# Fitting a nanobody to an oyster LRRNT protein

A tyrosine on a target loop is the landmark of this site, with side chains from the nanobody's framework and all three of its binding loops (CDRs) gathered around it. The target is an LRRNT domain-containing protein from the oyster Crassostrea gigas, possibly just one domain of it.

Target sequence: MTTVACPAPCTCRPASSCTGTYVDCSYKGLKEVPTGIPKDTCWLVLRNNQISRIDNNTFKGLPQLEILLLYSNQITTIDNNAFAGLSQLNKLELSYNRITRIDNNTFAGLSRLNILCITRLRVNATCSSACVRTVKDVKKKWQDIQSHTKKEEANRYKRMIKHLRHI

Starting nanobody: QVQLVESGGGLVQAGGSLRLSCVVSGSVTNVDAMGWYRQAPGKQRELVAAIRSNGDTYYVDSVKGRFTISKDNAKKTVYLQMNSLKPEDTADYFCNLELYPFFVRMVWGQGTQVTVSS

Folding the sequences together gives this model.
């Protein structure tokens, strides 16, 4: 008798592409990651919410997690050990958030991490396909993304100023 | 190849209304959601509203009751009706598609500017 407790805002189903539970909490206006996510969750979808912070306890107890989708939230802060113990994690999507810095240890121990997407602006039609496999690679990729993002923001600001001056 | 073209932006007085349109061209399959995001100068792009393939809608708190997302599947168009506009709604507005729900591929339009004067 395995009780599959599903957080009220979410839907839970057996996953088709990994062993465990698929949990979809997308588009729920969540300000925090819900509690009560099943321990056997391998695929967790939290996209398009209003989550601002990932702390050390947020994903504690999800050792089977392989796919974590957090894109299009309001995340500014990720604690150093937020992903600790997620040794099965293969894909992590953090695009379209408000992350301004990445600590050297944030992704430590994620030996299976194949796909990490961190963009603040659309660079192409899809998340960058670059795989990041070391802390140095993560920092370099993040610095490149930040530089591109600042240029895009500056260009948008210039367009808005032009528009306002037309008035 | 999938393309999104936004239209309907412009300059409007506070309290006014605008209707944004996003036309999807090309072959597209496995659409999970269609959405509107916005980005004000110096700010991050944020989700405004979305409509999922099953018809469920979502709105960020700051636009609830003022904005309405809808779609016309026959015209391959998603709309954002924006009423009671405020200066803080000033931003570039971007339409997007989210394909393949669990291995998301996001497709974006070029954006349309909305400016709300006080």
């Amino acid at each position: 008798m395995t009780t599959v407790a599903c957080p009220a805002p979410c839907t839970c189903r057996p996953a088709s592409s990994c062993t465990g539970t698929y949990v979809d909490c997308s588009y729920k206006g969540l300000k925090e990651v819900p509690t009560g996510i099943p321990k056997d969750t391998c695929w967790l979808v939290l996209r398009n919410n209003q989550i601002s912070r990932i702390d050390n306890n947020t994903f504690k107890g999800l050792p089977q997690l392989e796919i974590l989708l957090l894109y299009s939230n309001q995340i500014t802060t990720i604690d150093n050990n937020a992903f600790a113990g997620l040794s099965q994690l293969n894909k992590l999507e953090l695009s379209y958030n408000r992350i301004t810095r990445i600590d050297n240890n944030t992704f430590a121990g994620l030996s299976r991490l194949n796909i990490l997407c961190i963009t603040r602006l659309r660079v192409n039609a899809t998340c960058s396909s670059a795989c990041v496999r070391t802390v140095k690679d993560v920092k370099k990729k993040w610095q490149d993304i930040q530089s591109h993002t600042k240029k895009e923001e500056a260009n948008r600001y210039k367009r808005m100023i032009k528009h306002l001056r037309h008035i | 190849q999938v393309q999104l073209v936004e239209s309907g932006g412009g300059l409007v007085q506070a309290g006014g209304s605008l209707r944004l349109s996003c036309v999807v061209s090309g072959s597209v399959t496995n659409v999970d959601a269609m959405g509107w995001y916005r980005q004000a100068p110096g700010k991050q792009r944020e989700l405004v509203a979305a409509i999922r393939s099953n018809g469920d809608t979502y709105y960020v708190d700051s636009v609830k009751g003022r904005f309405t997302i809808s779609k016309d599947n026959a015209k391959k168009t998603v709309y954002l009706q924006m009423n009671s506009l405020k200066p803080e709604d000033t931003a570039d507005y971007f339409c997007n598609l989210e394909l393949y729900p669990f291995f998301v591929r996001m497709v974006w339009g070029q954006g349309t500017q909305v400016t709300v004067s006080s």

All structures and outcomes here are computed, and none has been checked by experiment. Numbering runs sequentially along each chain, not by an antibody scheme.

That tyrosine is target Tyr27. At the start, binder Ala33, Leu47, Ala50, Arg52 and Tyr58 lie against it, while binder Glu98 hydrogen-bonds to it and forms a salt bridge with target Arg47. CDR3 also covers target Tyr71 and Tyr96.

## M106Y

M106Y in the binder, compared with the starting design, produces much tighter predicted binding. Met106 in CDR3 rests against target Tyr71 and Tyr96. Tyrosine keeps both contacts and adds a hydrogen bond to target Ser72, so a ring with a polar tip seems to suit this spot. The pose also shifts, bringing hydrogen bonds from binder Gln44 to target Arg98 and from the binder's Phe102 backbone to target Lys91, which may contribute. M106Y is carried forward.

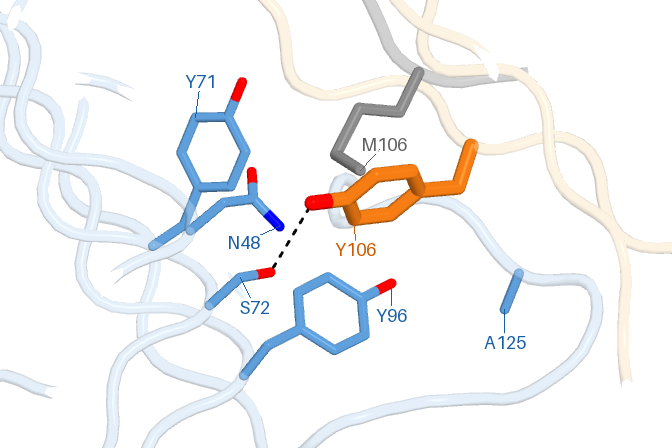
M106Y, with the old side chain in gray, the new one in orange, and target residues including Tyr71, Ser72 and Tyr96 in blue. The close-ups each come from a single predicted structure, whose polar contacts are dashed; the text goes by what most predictions agree on, which may be fewer bonds.

## R52D

From what the model says, R52D likely diminishes binding greatly. Arg52 in CDR2 touches target Tyr27 and forms a salt bridge with target Asp24, though it sits near the like charge of target Arg47. The aspartate variant has no reliable pose to inspect. Plausibly, its short, negative side chain loses the packing and is repelled by Asp24. Arginine stays.

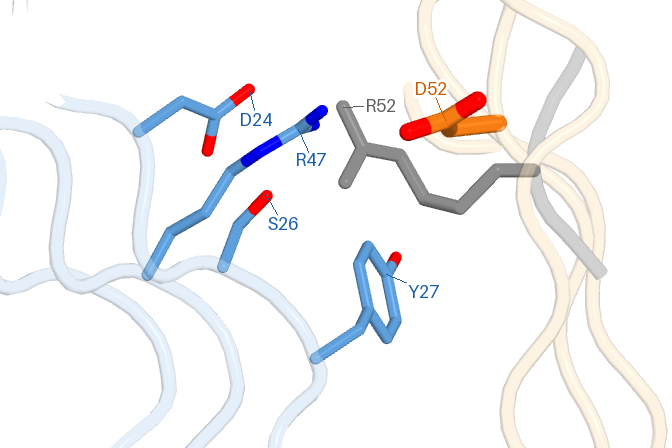
R52D beside target Asp24, Tyr27 and Arg47.

## Y106H

In the prediction, Y106H appears to compromise binding severely. Histidine still lies against target Tyr71 and Tyr96, but this position loses its hydrogen bond to target Ser72 and the binder moves. Binder Tyr37 takes up a bond to Ser72 without rescuing the variant. The smaller ring probably cannot match tyrosine's reach, and Tyr106 is retained.

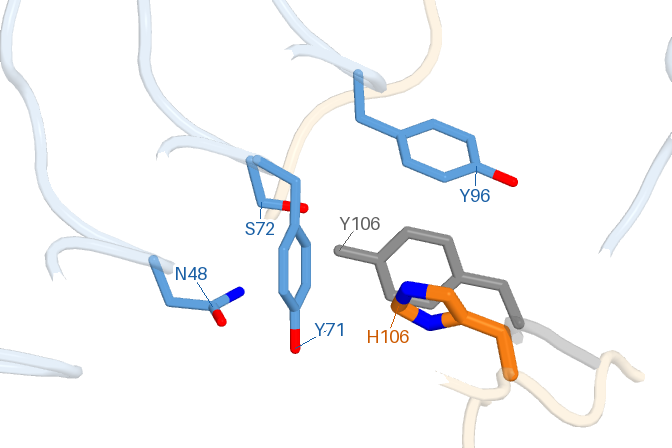
Y106H among target Asn48, Tyr71, Ser72 and Tyr96.

## V104T

Compared with the best design so far, V104T gives looser modelled binding. Val104 in CDR3 nestles against target Tyr71, Glu93 and Tyr96, whereas threonine, in a shifted pose, keeps only Tyr71. The two side chains have nearly the same shape, which suggests that a hydroxyl is a poor substitute for a methyl group beside these rings. The mutation is dropped.

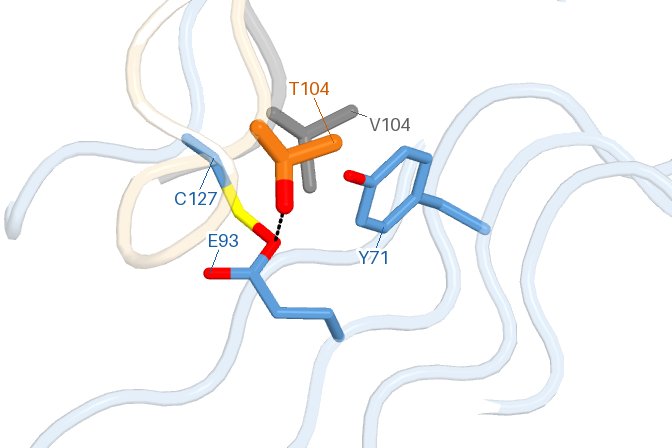
V104T near target Tyr71, Glu93 and Cys127, with the old binder laid onto the new pose.

## R52Q

According to the model, R52Q likely enhances binding. Glutamine gives up the salt bridge to target Asp24 but stays against target Tyr27, and it hydrogen-bonds to target Arg47, which arginine would have repelled. Between an acid and a base, a neutral amide may fit better than either charge, consistent with the aspartate result.

As the pose adjusts, binder Tyr100 gains contacts with target Leu69, Tyr71 and Lys91, while binder Asp32 loses its salt bridge to Arg47. R52Q joins M106Y in the best design so far.

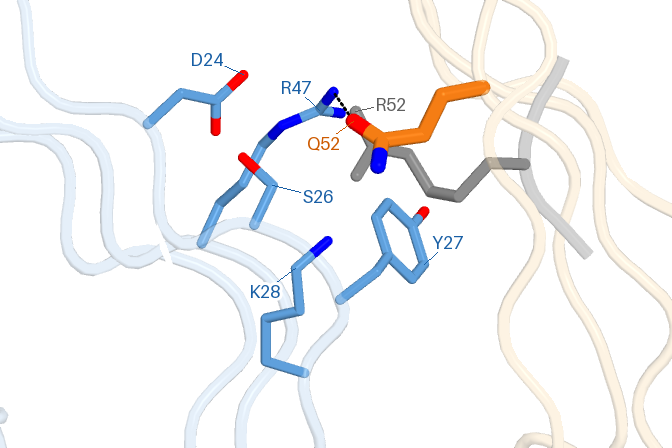
R52Q with target Asp24, Ser26, Tyr27 and Arg47.

## Y100W

As computed, Y100W appears to compromise binding. Tyr100 in CDR3 lies across target Leu69, Tyr71 and Glu93 and hydrogen-bonds to target Lys91. Tryptophan makes no lasting contact with the target, perhaps because its double ring is too bulky to settle there. The salt bridge from binder Asp32 to target Arg47 returns but does not make up the loss, so tyrosine stays.

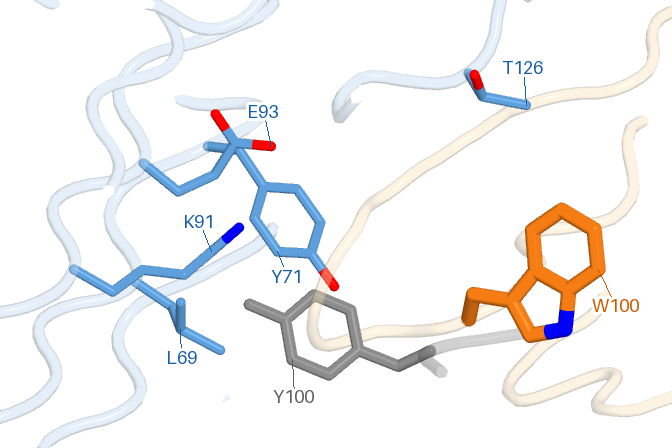
Y100W near target Leu69, Tyr71, Lys91 and Glu93.

## V104F

V104F, set against the best design so far, produces far looser predicted binding. Binder Val104 now sits against target Tyr71 and Tyr96, with its backbone hydrogen-bonded to target Glu93. The phenylalanine variant cannot be placed with confidence. A likely reading is that the space fits valine and has no room for a ring. The mutation is discarded.

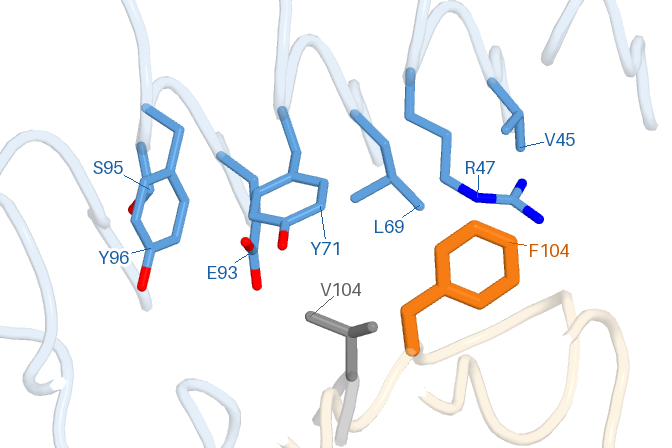
V104F with target residues including Tyr71, Glu93 and Tyr96.

## F103Y

The model suggests that F103Y likely has little or no effect on binding. Phe103 in CDR3 leans on target Cys117 and Cys131, both in strands, and tyrosine does the same. The added hydroxyl finds no partner, which may be why so little changes. Phenylalanine is kept.

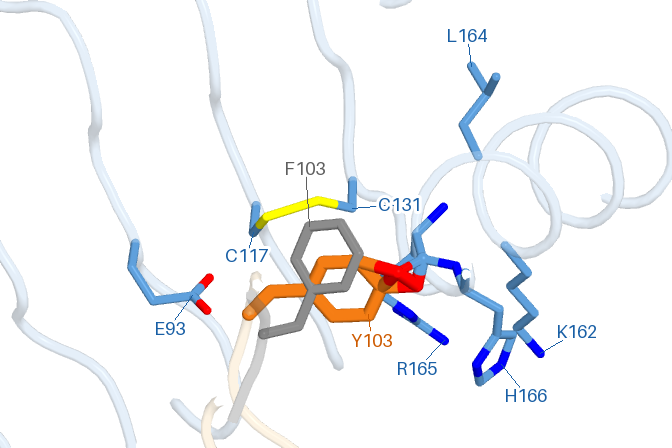
F103Y with target residues including Cys117 and Cys131.

## V104L

In the calculation, V104L appears to weaken binding sharply. Valine's fit against target Tyr71 and Tyr96 gives way to a complex with no trustworthy pose. Leucine is also hydrophobic, but it is longer and branches farther from the backbone. Together with threonine and phenylalanine, it suggests that this position needs to be both compact and nonpolar. Valine remains.

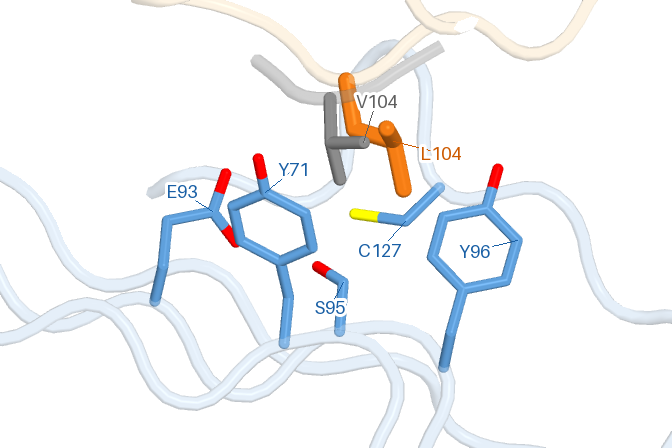
V104L near target Tyr71, Glu93 and Tyr96, with the variant laid onto the earlier design's pose.

## F103H

Relative to the best design so far, F103H gives roughly equivalent predicted binding. Histidine preserves phenylalanine's contacts with target Cys117 and Cys131 and also reaches target Cys127. This patch seems to accept rings of differing polarity, and the extra contact brings no clear gain. The mutation is not adopted.

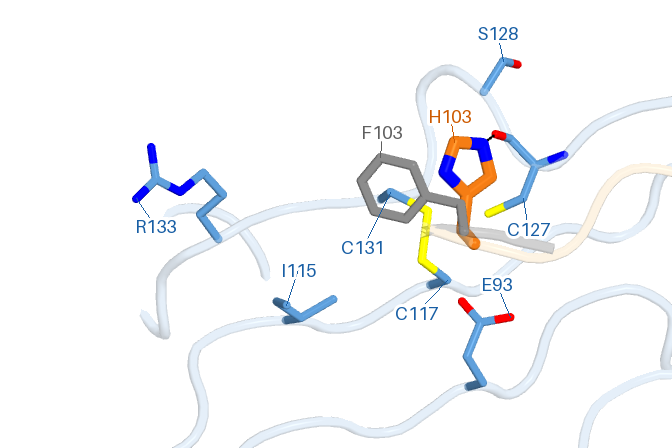
F103H with target residues including Cys117, Cys127 and Cys131.

## D32A

Going by the model, D32A likely enhances binding. Asp32 in CDR1, having lost its salt bridge, only grazes target Arg47 and Tyr71, and alanine just brushes Arg47. These contacts do not explain the gain. One possibility is that a charge without a good partner is costly to shield from water. D32A is carried forward, giving M106Y+R52Q+D32A.

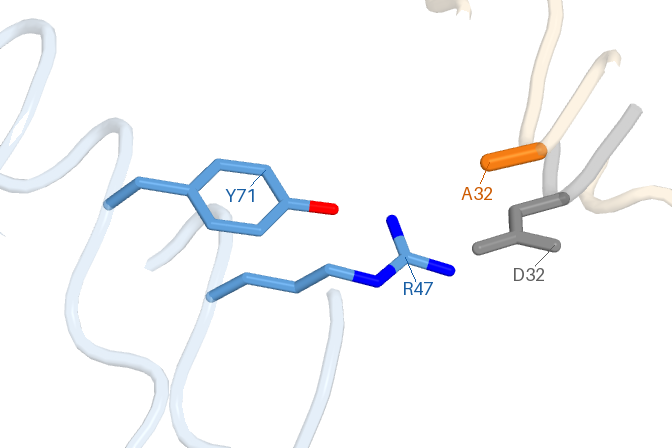
D32A beside target Arg47 and Tyr71.

## Y100F

In the prediction, Y100F appears to be neutral. Binder Tyr100 touches target Tyr71 and hydrogen-bonds to target Lys91. Phenylalanine cannot make that bond, but in a shifted pose it lies against both Leu69 and Tyr71 of the target. Given the tryptophan result, ring size seems to matter more here than the hydroxyl. Tyrosine is retained.

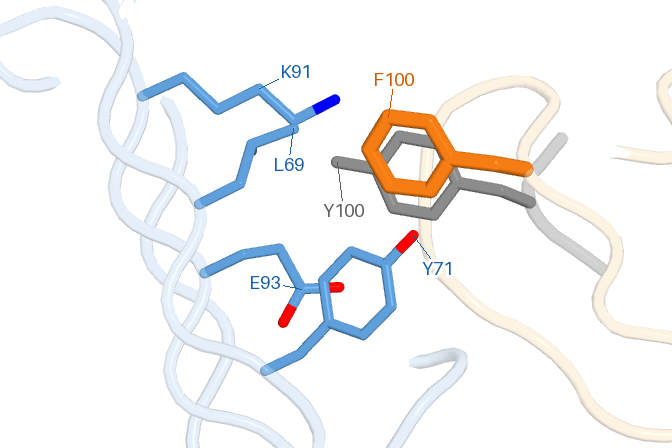
Y100F among target Leu69, Tyr71, Lys91 and Glu93.

## Y106E

Y106E produces much looser modelled binding than the best design so far. Binder Tyr106 now hydrogen-bonds to target Asn48 and Ser72 and rests on target Tyr96. Glutamate keeps Tyr96 and gains a salt bridge to target Arg122, but loses those hydrogen bonds. The pose moves too, parting binder Tyr100 from target Tyr71 and Lys91, and binder Val104 from Tyr96. The new charge pair apparently cannot replace what tyrosine holds in place, and the mutation is dropped.

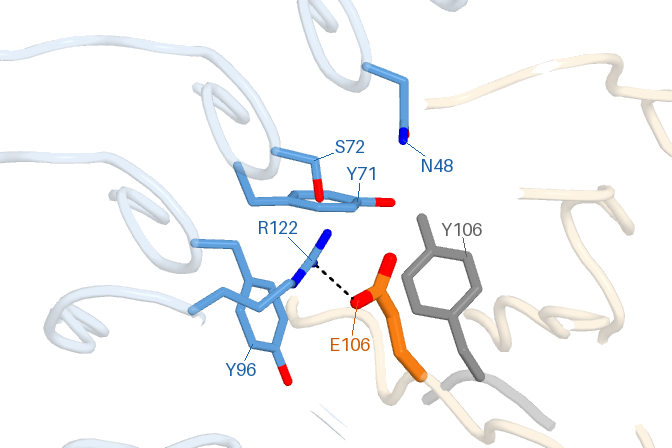
Y106E with target Asn48, Ser72, Tyr96 and Arg122.

## A50L

From what the model says, A50L likely diminishes binding by a wide margin. Ala50 in CDR2 sits directly against target Tyr27. Leucine touches it too, but the binder shifts: its Tyr58 leaves target Lys28 and Gly29, and its Gln44 loses the bond to target Arg98. The larger side chain probably acts as a wedge. Alanine stays.

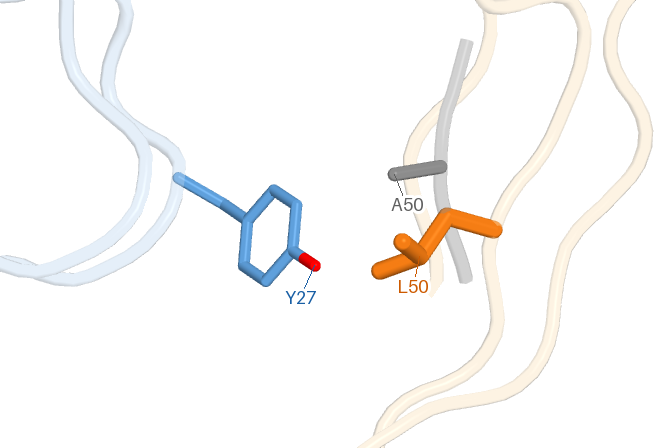
A50L beside target Tyr27.

## R105Y

As computed, R105Y appears to leave binding about the same. Although it lies between two sensitive CDR3 positions, binder Arg105 only skims target Tyr96, as does its replacement. Binder Gln44 loses its hydrogen bond to target Arg98 at no evident cost, hinting that this bond is dispensable. Arginine is kept.

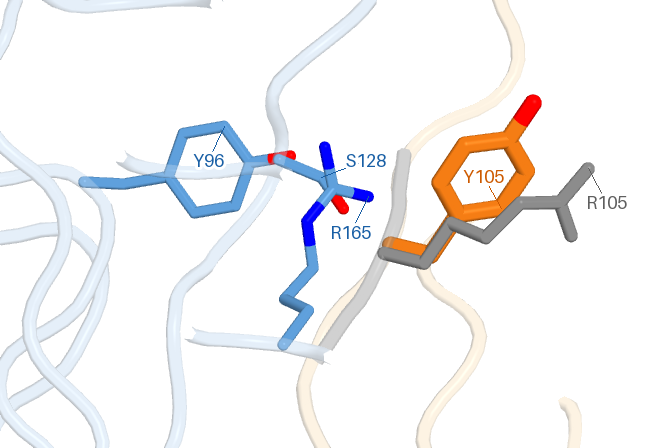
R105Y near target Tyr96, Ser128 and Arg165.

## Y58I

Compared with the best design so far, Y58I yields far looser predicted binding. Tyr58 in CDR2 spreads along the target loop at Tyr27, Lys28 and Gly29, while isoleucine reaches only Tyr27. A new hydrogen bond from binder Gln52 to target Ser26 does not compensate. A broad, flat ring probably covers this loop in a way that a short, branched chain cannot, and tyrosine remains.

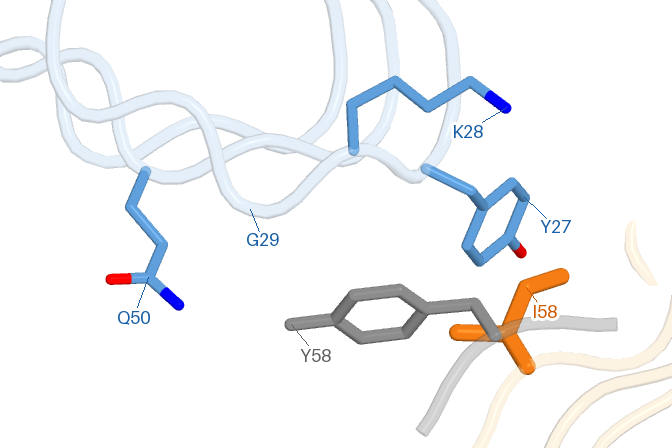
Y58I with target Tyr27, Lys28, Gly29 and Gln50.

## D32A+R52Q+M106Y

The best design overall is D32A+R52Q+M106Y. It is predicted to bind far better than the starting nanobody, and its interface is modelled with confidence.

Final sequence: QVQLVESGGGLVQAGGSLRLSCVVSGSVTNVAAMGWYRQAPGKQRELVAAIQSNGDTYYVDSVKGRFTISKDNAKKTVYLQMNSLKPEDTADYFCNLELYPFFVRYVWGQGTQVTVSS

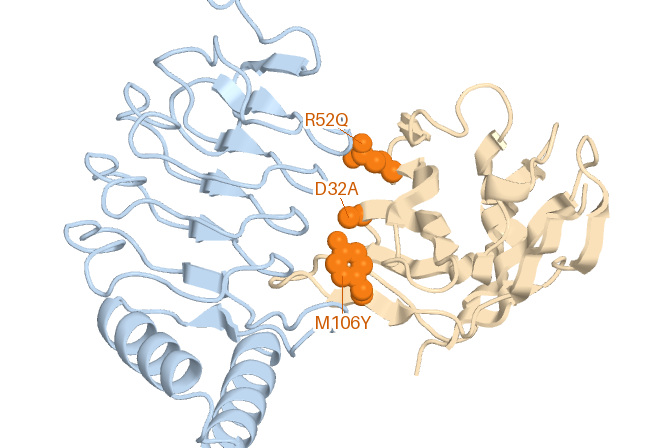
The whole final complex, with the target in pale blue, the binder in pale orange and the D32A+R52Q+M106Y side chains as orange spheres.

## What this target wants from a binder

Around target Tyr27, the predictions favor a small side chain at binder position 50 and a broad ring at 58. Near target Arg47, they favor neutral glutamine at 52 and alanine over an unpaired aspartate at 32. Binder Glu98 links target Tyr27, Arg47 and Tyr71 and looks central, though no variant tests it.

Around target Tyr71 and Tyr96, they favor compact, nonpolar valine at binder position 104, a six-membered aromatic ring at 100, and tyrosine at 106, where it reaches target Asn48 and Ser72. Binder positions 103 and 105 tolerate the ring-bearing replacements tried.

The changes to avoid in the binder, as modelled, are extra bulk at 50, 100 or 104, a polar group at 104, an acid at 52 or 106, and a shorter substitute for the tyrosine at 58 or 106.